How does a protein grip a surface where greasy side chains sit among exposed backbone and charged groups? That is the problem at this site on thioredoxin, where a short helix carrying proline, methionine and alanine is flanked by loops offering tryptophan, isoleucines and an aspartate. Our binder is a nanobody, numbered sequentially along its chain. Every structure and every effect on binding here is computed, not measured in a laboratory.

The target: MGATKQTTDATFEQDVLKNDKPVLVDFWAPWCGPCKAVAPILDEIAQQYDGIEVIKLNTDENPMTSAKYGITGIPTLNVYVNGEVVKTLVGALPKPKLVRELQDYLA

The starting nanobody: DVQLVESGGGLVQPGGSLRLSCAASESTLSLILNAWYRQGPGEQRELVAVITRSGKTAYADSVKGRFTISRDNAKNMVYLLMSNLRPEDTAVYYCNRGENSPWGQGTQVTVSS

Predicted structure:
Amino acid sequence: MGATKQTTDATFEQDVLKNDKPVLVDFWAPWCGPCKAVAPILDEIAQQYDGIEVIKLNTDENPMTSAKYGITGIPTLNVYVNGEVVKTLVGALPKPKLVRELQDYLA
Amino acid sequence: DVQLVESGGGLVQPGGSLRLSCAASESTLSLILNAWYRQGPGEQRELVAVITRSGKTAYADSVKGRFTISRDNAKNMVYLLMSNLRPEDTAVYYCNRGENSPWGQGTQVTVSS
């Protein structure tokens, strides 16, 4: 099964910004139904593709990062490469579309 | 679309206190977060304080211990209580949902002797 990790305001720099691989960050919250629908898809991607790290950030518990990256709707998926956002996807997408959108970062 | 309108700014002396208010046009419970930003003369806008839907708060280092963000969901209000104000706190203060949301007019705070 996919081994998605969690990060926080305190660990985001190390886990995401200083990561040497592309990182897909899932901004989510426990009250968000569509966030729950996308979670198993993200687990599958993490299991199937070694070229990207999949990391989750709970917006209810991590206000600084959420505000810094302008997260006003969830789920939001940001792809970070070398500490910079290179792609943003908003909403719960079906897996085929999500893989198509992320293909430049998968291995 | 939630509209956020700032008020409560003014002229205060150093060491003084001021409470800013942010009125929302509809329930703030639908928002992921509410935040206060400020922009001083010739400066970029900076995040000052943030509160999440669950009530978790965080502050910029420059205001920790002096500023308190709070929310009253029954009144659709977000507040910023500013204490021990310094001249460096002089800025237009904005209430927002996060950096990518449309900005309002803001409210001017001037700290001057």

Changes are always in the nanobody, and the residues they touch are thioredoxin's. Each mutant is compared with the best design so far, the parent.

We begin with isoleucine 32 to methionine in CDR1, plus threonine 52 to histidine, serine 54 to arginine and lysine 56 to isoleucine in CDR2. The binder's Ile32 lies against Thr59 and the loop from Ile71 to Ile74. Its Thr52 and Ser54 hydrogen-bond to the backbone of Asp60, and Lys56 touches Pro63. Predicted binding is much weaker. No reliable pose emerges, perhaps because two small hydroxyl side chains give way to bulky ones.

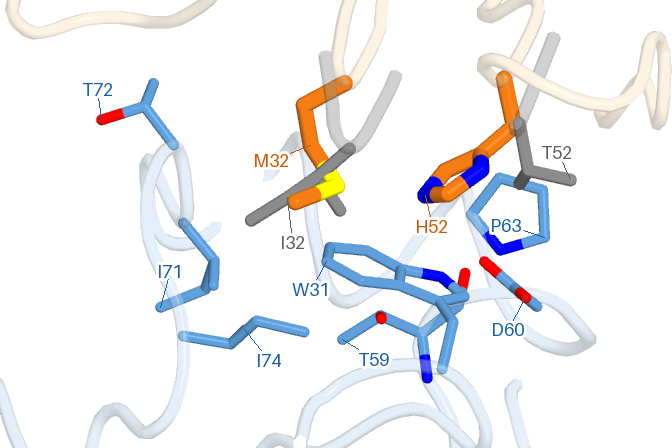
Isoleucine 32 to methionine and threonine 52 to histidine near the target's Trp31, Asp60 and Ile74, with old side chains gray, new ones orange and target residues blue. Throughout, dashed lines are the polar contacts of just the one model drawn; the text follows the consensus of the predictions, so the two can differ.

Next come isoleucine 32 to leucine, alanine 58 to glycine and, in CDR3, glutamate 99 to proline. Ile32 holds that same loop, Ala58 rests on Pro63 and Met64, and Glu99 grazes Ala67, Lys68 and Gly70. Predicted affinity rises, and this becomes the parent. Leu32 gives up Thr59 and Gly73 but reaches Trp31, Pro99 settles on Gly70, and Gly58 only brushes the helix. Leucine against an aromatic ring and a stiffer CDR3 could both contribute.

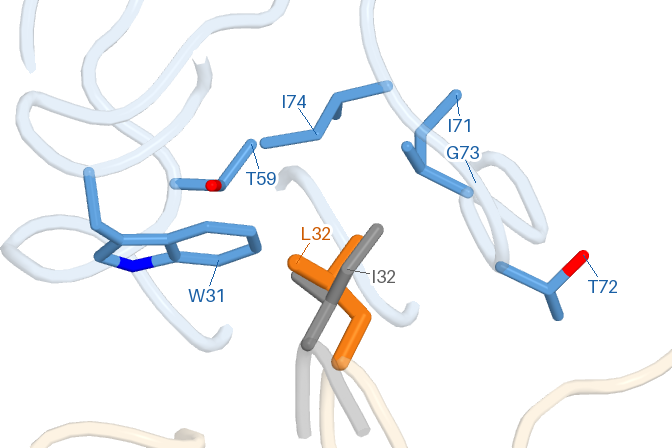
Isoleucine 32 to leucine, with the target's Trp31, Thr59 and Ile71 to Ile74.

Now take arginine 53 to lysine with asparagine 100 to tyrosine. Arg53 leans on Trp31, while Asn100 hardly meets Gly70. The modelled interaction gets weaker. Lys53 keeps the tryptophan, Tyr100 presses on Gly70, and Lys56 picks up Asp60 as Ser54 loses it. These contacts do not explain the decline.

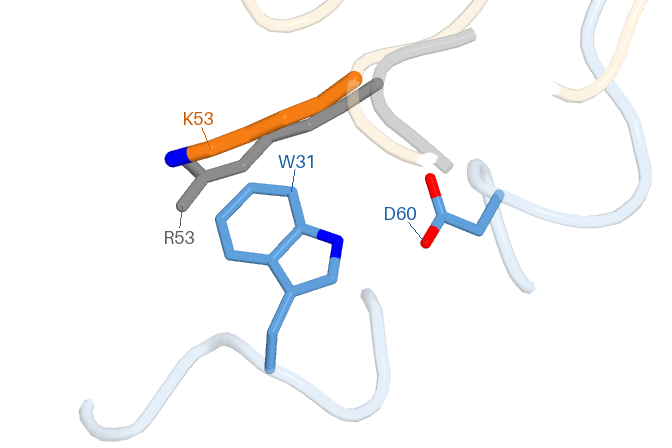
Arginine 53 to lysine beside the target's Trp31 and Asp60.

Arginine 53 to lysine returns with leucine 29 to threonine, serine 54 to valine and serine 101 to glutamate. Arg53 is on Trp31 and Ser54 on Asp60; Ser101 skims Thr72, and Leu29 has no steady partner. Predicted binding is improved, so all four carry forward. Lys53 and Val54 keep their predecessors' partners, Glu101 packs against Thr72, Leu32 regains Thr59, and Thr29 stays clear. Fuller packing may be the reason. Lysine evidently takes different outcomes depending on its companions.

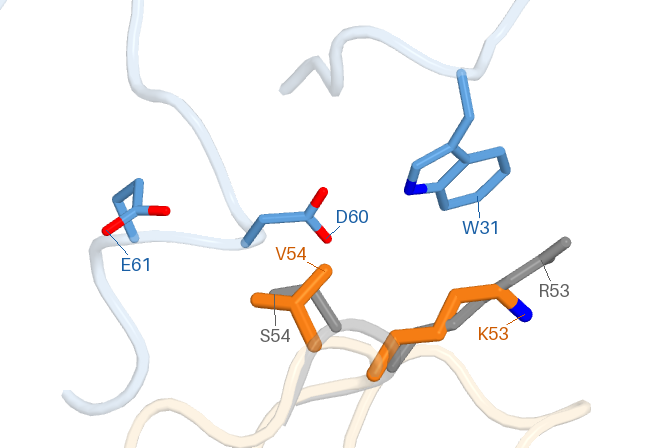
Arginine 53 to lysine and serine 54 to valine near the target's Trp31, Asp60 and Glu61.

The following mutant combines leucine 32 to glutamine, threonine 52 to serine, lysine 53 to arginine and glycine 98 to alanine. Leu32 spans Trp31, Thr59 and the Ile71 loop, Thr52 bonds to Asp60, Lys53 meets Trp31, and Gly98 grazes Thr72. Predicted affinity falls sharply. The other three positions keep their contacts, but Gln32 retains only Trp31, and Glu101 leaves Thr72. A polar amide probably suits those isoleucines poorly.

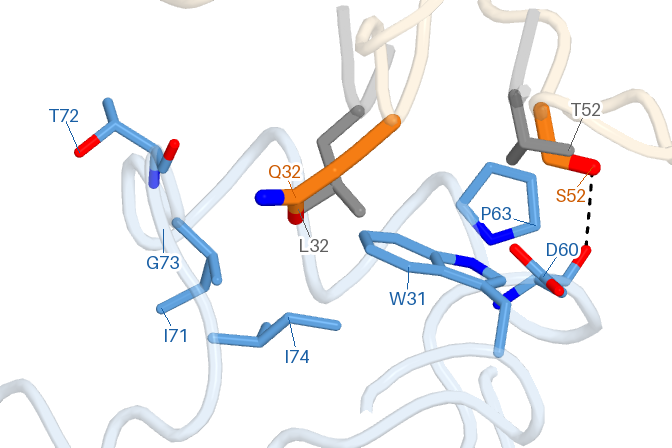
Leucine 32 to glutamine and threonine 52 to serine, with the target's Trp31, Asp60, Pro63 and Ile74.

Consider leucine 32 to asparagine, valine 54 to lysine and glutamate 101 to leucine. The old residues cover the patch around Ile74, Asp60 and Thr72, respectively. The set is predicted to be very harmful. Asn32 merely brushes Trp31 and Thr59, Lys54 barely reaches Asp60 despite its opposite charge, and Leu101 finds no steady partner. Thr52 and Lys53 also lose hold of Asp60 and Trp31, suggesting that this whole side loosens.

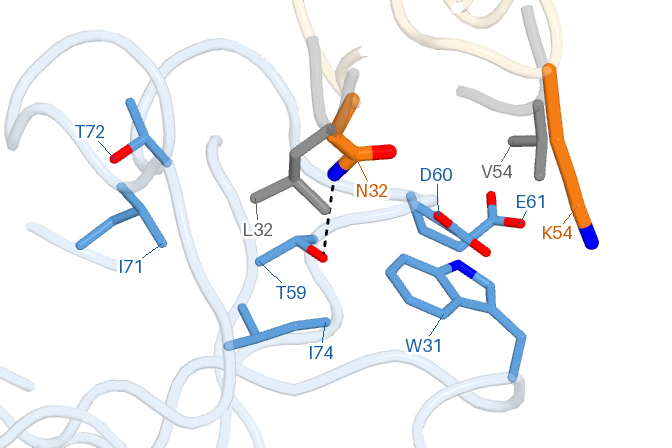
Leucine 32 to asparagine and valine 54 to lysine near the target's Trp31, Asp60 and Ile74.

What about valine 50 to tryptophan and valine 54 to tyrosine? Val50 sits against Pro63, Met64 and Ala67 on the helix, and Val54 against Asp60. Predicted binding is greatly reduced, and the complex cannot be placed with confidence. Large rings may simply not fit where valines did.

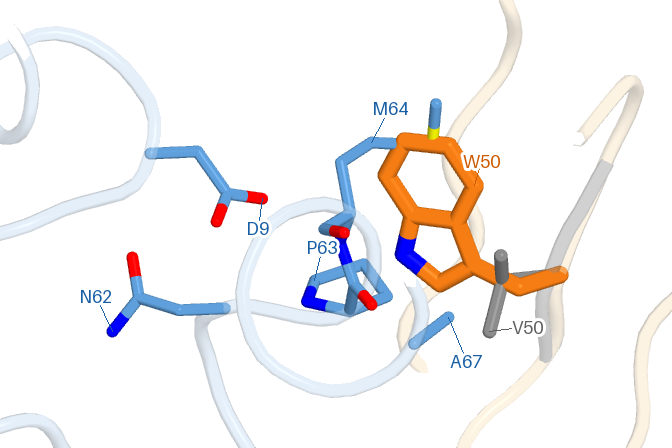
Valine 50 to tryptophan, overlaid on the parent's pose, with the target's Pro63, Met64 and Ala67.

Another mutant carries leucine 33 to phenylalanine, valine 50 to leucine, valine 54 to proline and glycine 98 to serine. Leu33 touches Ser66 and Ala67, the valines meet the helix and Asp60, and Gly98 skims Thr72. The modelled interaction gets far weaker. Without a trustworthy pose, we can only suspect crowding at the helix or a CDR2 distorted by proline.

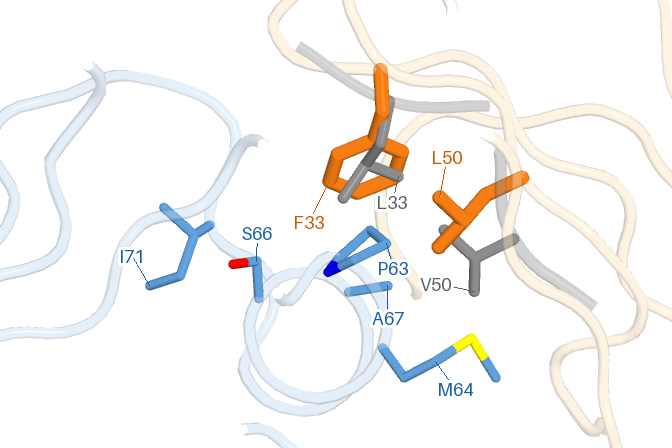
Valine 50 to leucine and leucine 33 to phenylalanine along the target's Pro63, Met64, Ser66 and Ala67.

Then we have asparagine 34 to valine and lysine 56 to serine. Asn34 makes no steady target contact, while Lys56 lies across Glu61 and Pro63. Predicted binding is stronger, giving us a new parent. Ser56 hydrogen-bonds to the backbone of Asp60, while Thr52 loses that bond. Arg97 gains Thr72, and Leu32 releases Thr59. Serine may be better placed for the bond, though Val34, still out of contact, could help by shaping the nanobody.

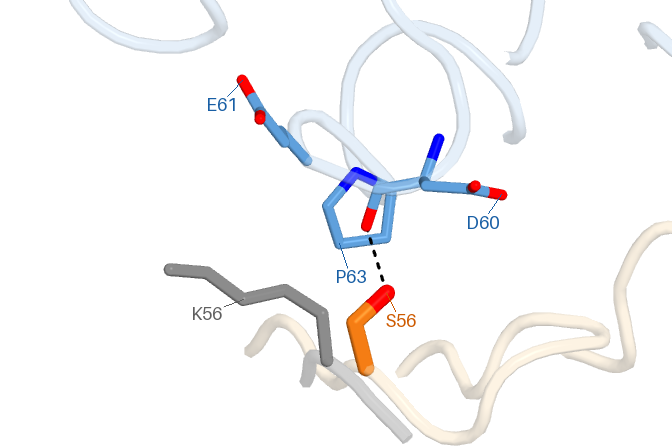
Lysine 56 to serine beside the target's Asp60, Glu61 and Pro63.

We turn to leucine 32 to arginine and lysine 53 to proline. Both old residues touch Trp31, and Leu32 also meets Ile71, Thr72 and Ile74. Predicted affinity falls steeply. Arg32 only grazes Thr72, Pro53 has no lasting contact, and Arg97 and Glu101 both leave Thr72. Putting a charge on a greasy patch while uncovering the tryptophan is a plausible cause.

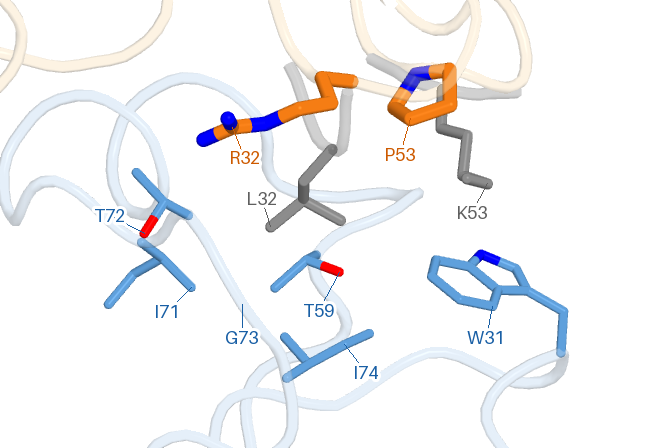
Leucine 32 to arginine and lysine 53 to proline, with the target's Trp31 and Ile71 to Ile74.

Here are threonine 28 to isoleucine, leucine 33 to phenylalanine, serine 56 to asparagine and glutamate 101 to serine. Thr28 has no steady partner, Leu33 touches Ser66 and Ala67, Ser56 bonds to Asp60, and Glu101 meets Thr72. Predicted binding is reduced. Ile28 stays clear, Phe33 keeps the helix and Asn56 keeps the bond. But Ser101 scarcely reaches Thr72 and Arg97 loses it, so the cost may lie in CDR3.

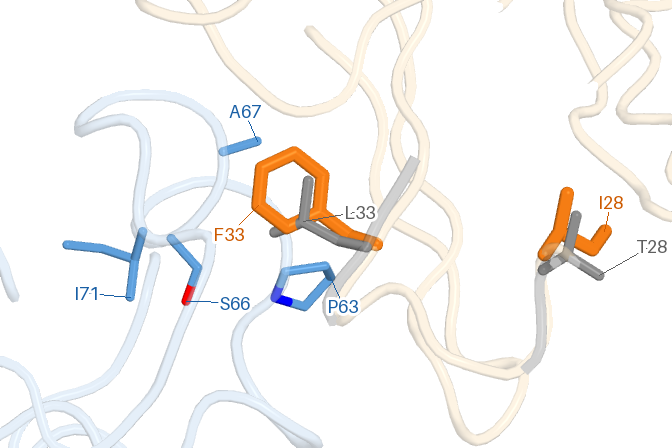
Leucine 33 to phenylalanine and threonine 28 to isoleucine, with the target's Ser66, Ala67 and Ile71.

Now come serine 56 to tryptophan, tyrosine 59 to phenylalanine, arginine 97 to histidine and proline 99 to glycine. Ser56 bonds to Asp60, Tyr59 brushes Met64, Arg97 meets Thr72 and Pro99 covers Gly70. Together they are predicted to be harmful. Trp56 rests on Asp60 and Glu61, Thr52 recovers the backbone bond, Leu32 regains Thr59, and Phe59 still brushes Met64. Meanwhile His97, Gly99 and Glu101 largely let go, which again suggests that CDR3 matters.

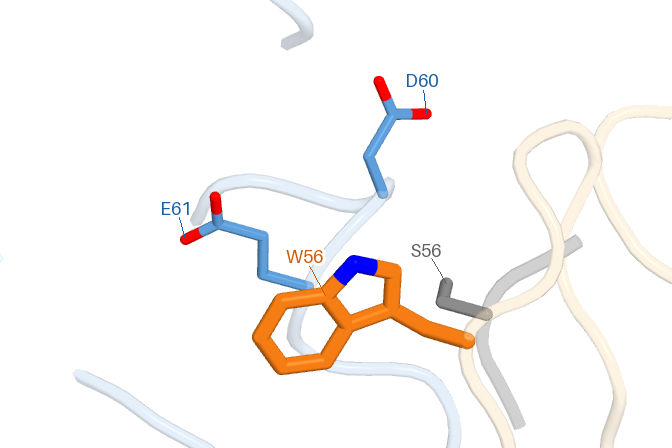
Serine 56 to tryptophan beside the target's Asp60 and Glu61.

Take leucine 33 to methionine, serine 56 to glycine, glycine 58 to glutamate and glycine 98 to methionine. Leu33 rests on the helix and Ser56 bonds to Asp60; Gly58 skims Pro63 and Met64, and Gly98 skims Gly70. Predicted binding is far weaker, with no dependable pose. Removing the hydroxyl could hurt, as could adding long side chains where glycines approach the target.

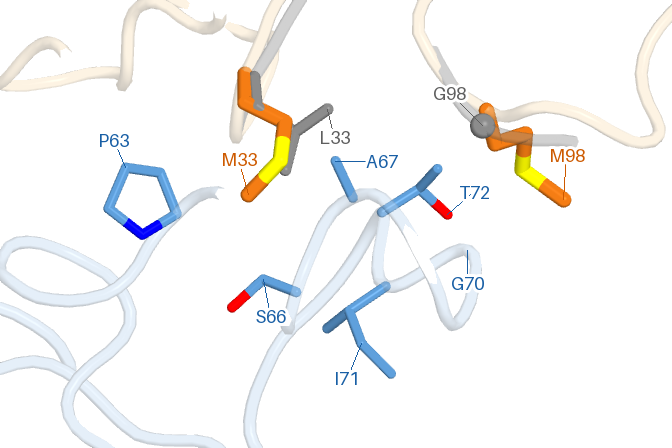
Leucine 33 to methionine and glycine 98 to methionine near the target's Ser66, Ala67 and Gly70.

A further mutant has valine 50 to methionine, threonine 52 to histidine, valine 54 to histidine and tyrosine 59 to valine. Val50 and Thr52 share Pro63, Val54 touches Asp60, and Tyr59 grazes Met64. The modelled interaction gets much weaker. No convincing arrangement is found, possibly because three compact side chains grow at once.

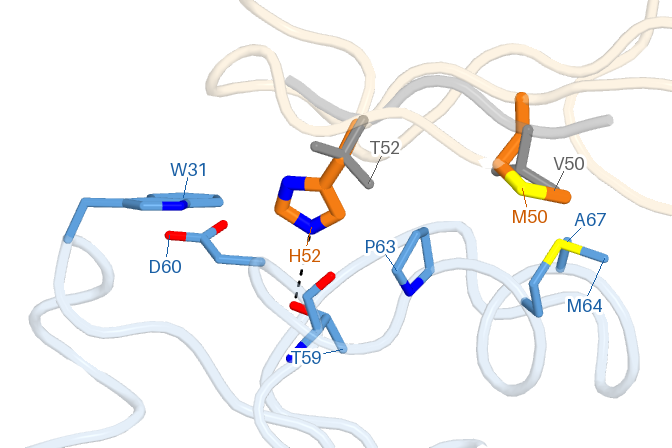
Valine 50 to methionine and threonine 52 to histidine near the target's Asp60, Pro63, Met64 and Ala67.

Next are alanine 35 to methionine, lysine 53 to isoleucine and glycine 58 to isoleucine. Ala35 and Gly58 lightly touch the helix, and Lys53 leans on Trp31. Predicted binding is severely reduced. Ile53 keeps Trp31, Met35 packs on Ala67, and Ile58 on Pro63 and Met64. Leu33 gains Pro63, but Val50 loses it, and both Val50 and the framework's Leu47 lose Ala67. The added bulk seems to displace existing packing.

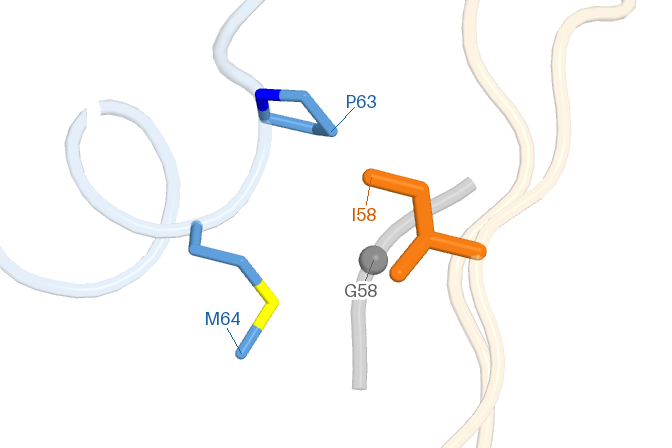
Glycine 58 to isoleucine beside the target's Pro63 and Met64.

Consider, too, leucine 32 to alanine, threonine 52 to arginine, valine 54 to threonine and glycine 58 to serine. Leu32 covers the patch around Ile74, Thr52 meets Pro63, Val54 meets Asp60, and Gly58 skims the helix. Predicted affinity falls a long way, leaving no credible pose. Alanine probably underfills its site, while arginine may overfill its own.

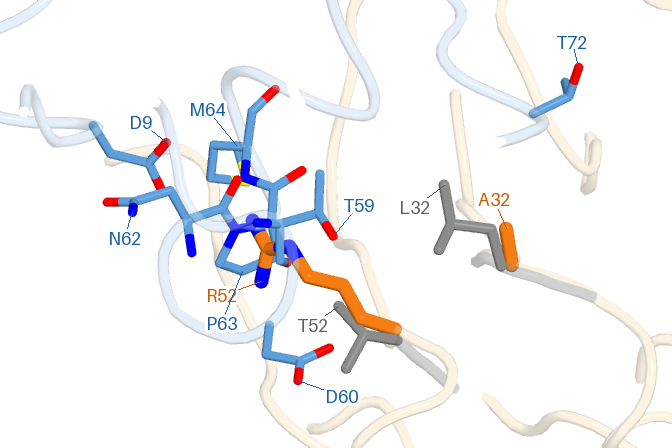
Leucine 32 to alanine and threonine 52 to arginine, overlaid on the parent's pose, with the target's Asp60, Pro63 and Thr72.

The best design is therefore the parent that gained Val34 and Ser56, and that also carries Thr29, Leu32, Lys53, Val54, Gly58, Pro99 and Glu101. Its interface is modelled with confidence, and its predicted binding is far stronger than at the start.

Its sequence: DVQLVESGGGLVQPGGSLRLSCAASESTTSLLLVAWYRQGPGEQRELVAVITKVGSTGYADSVKGRFTISRDNAKNMVYLLMSNLRPEDTAVYYCNRGPNEPWGQGTQVTVSS

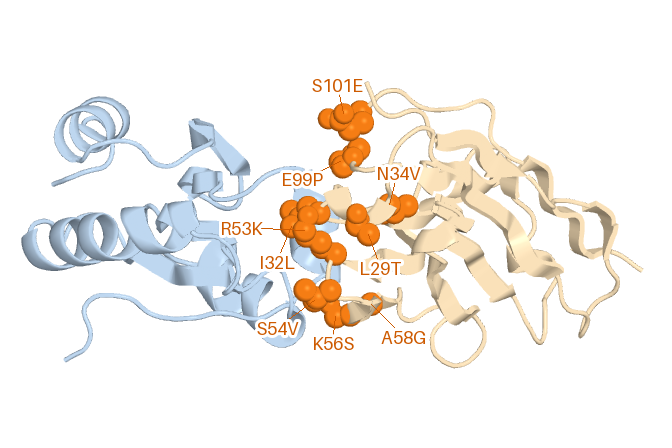
The final complex, with thioredoxin pale blue, the nanobody pale orange and side chains that differ from the start as orange spheres.

So what does this target want? Changes always came in groups, so each preference is an inference. The predictions favor a branched hydrophobic residue at binder position 32, with leucine spanning the target's Trp31, Ile71, Thr72 and Ile74. Against the helix they favor the binder's Leu33, Leu47, Val50 and Thr52, with little bulk at 35 and 58. They favor a long side chain at 53 over Trp31, a compact valine at 54, and a small donor at 56 for the backbone of Asp60. In CDR3, they favor Pro99 on the target's Gly70, and Arg97 and Glu101 on its Thr72.

They disfavor polar, charged or tiny residues at 32, larger ones at 50, 52 and 58, and changes that pull CDR3 away. Above all, they favor preserving the close fit around the helix over adding bulk to make new contacts.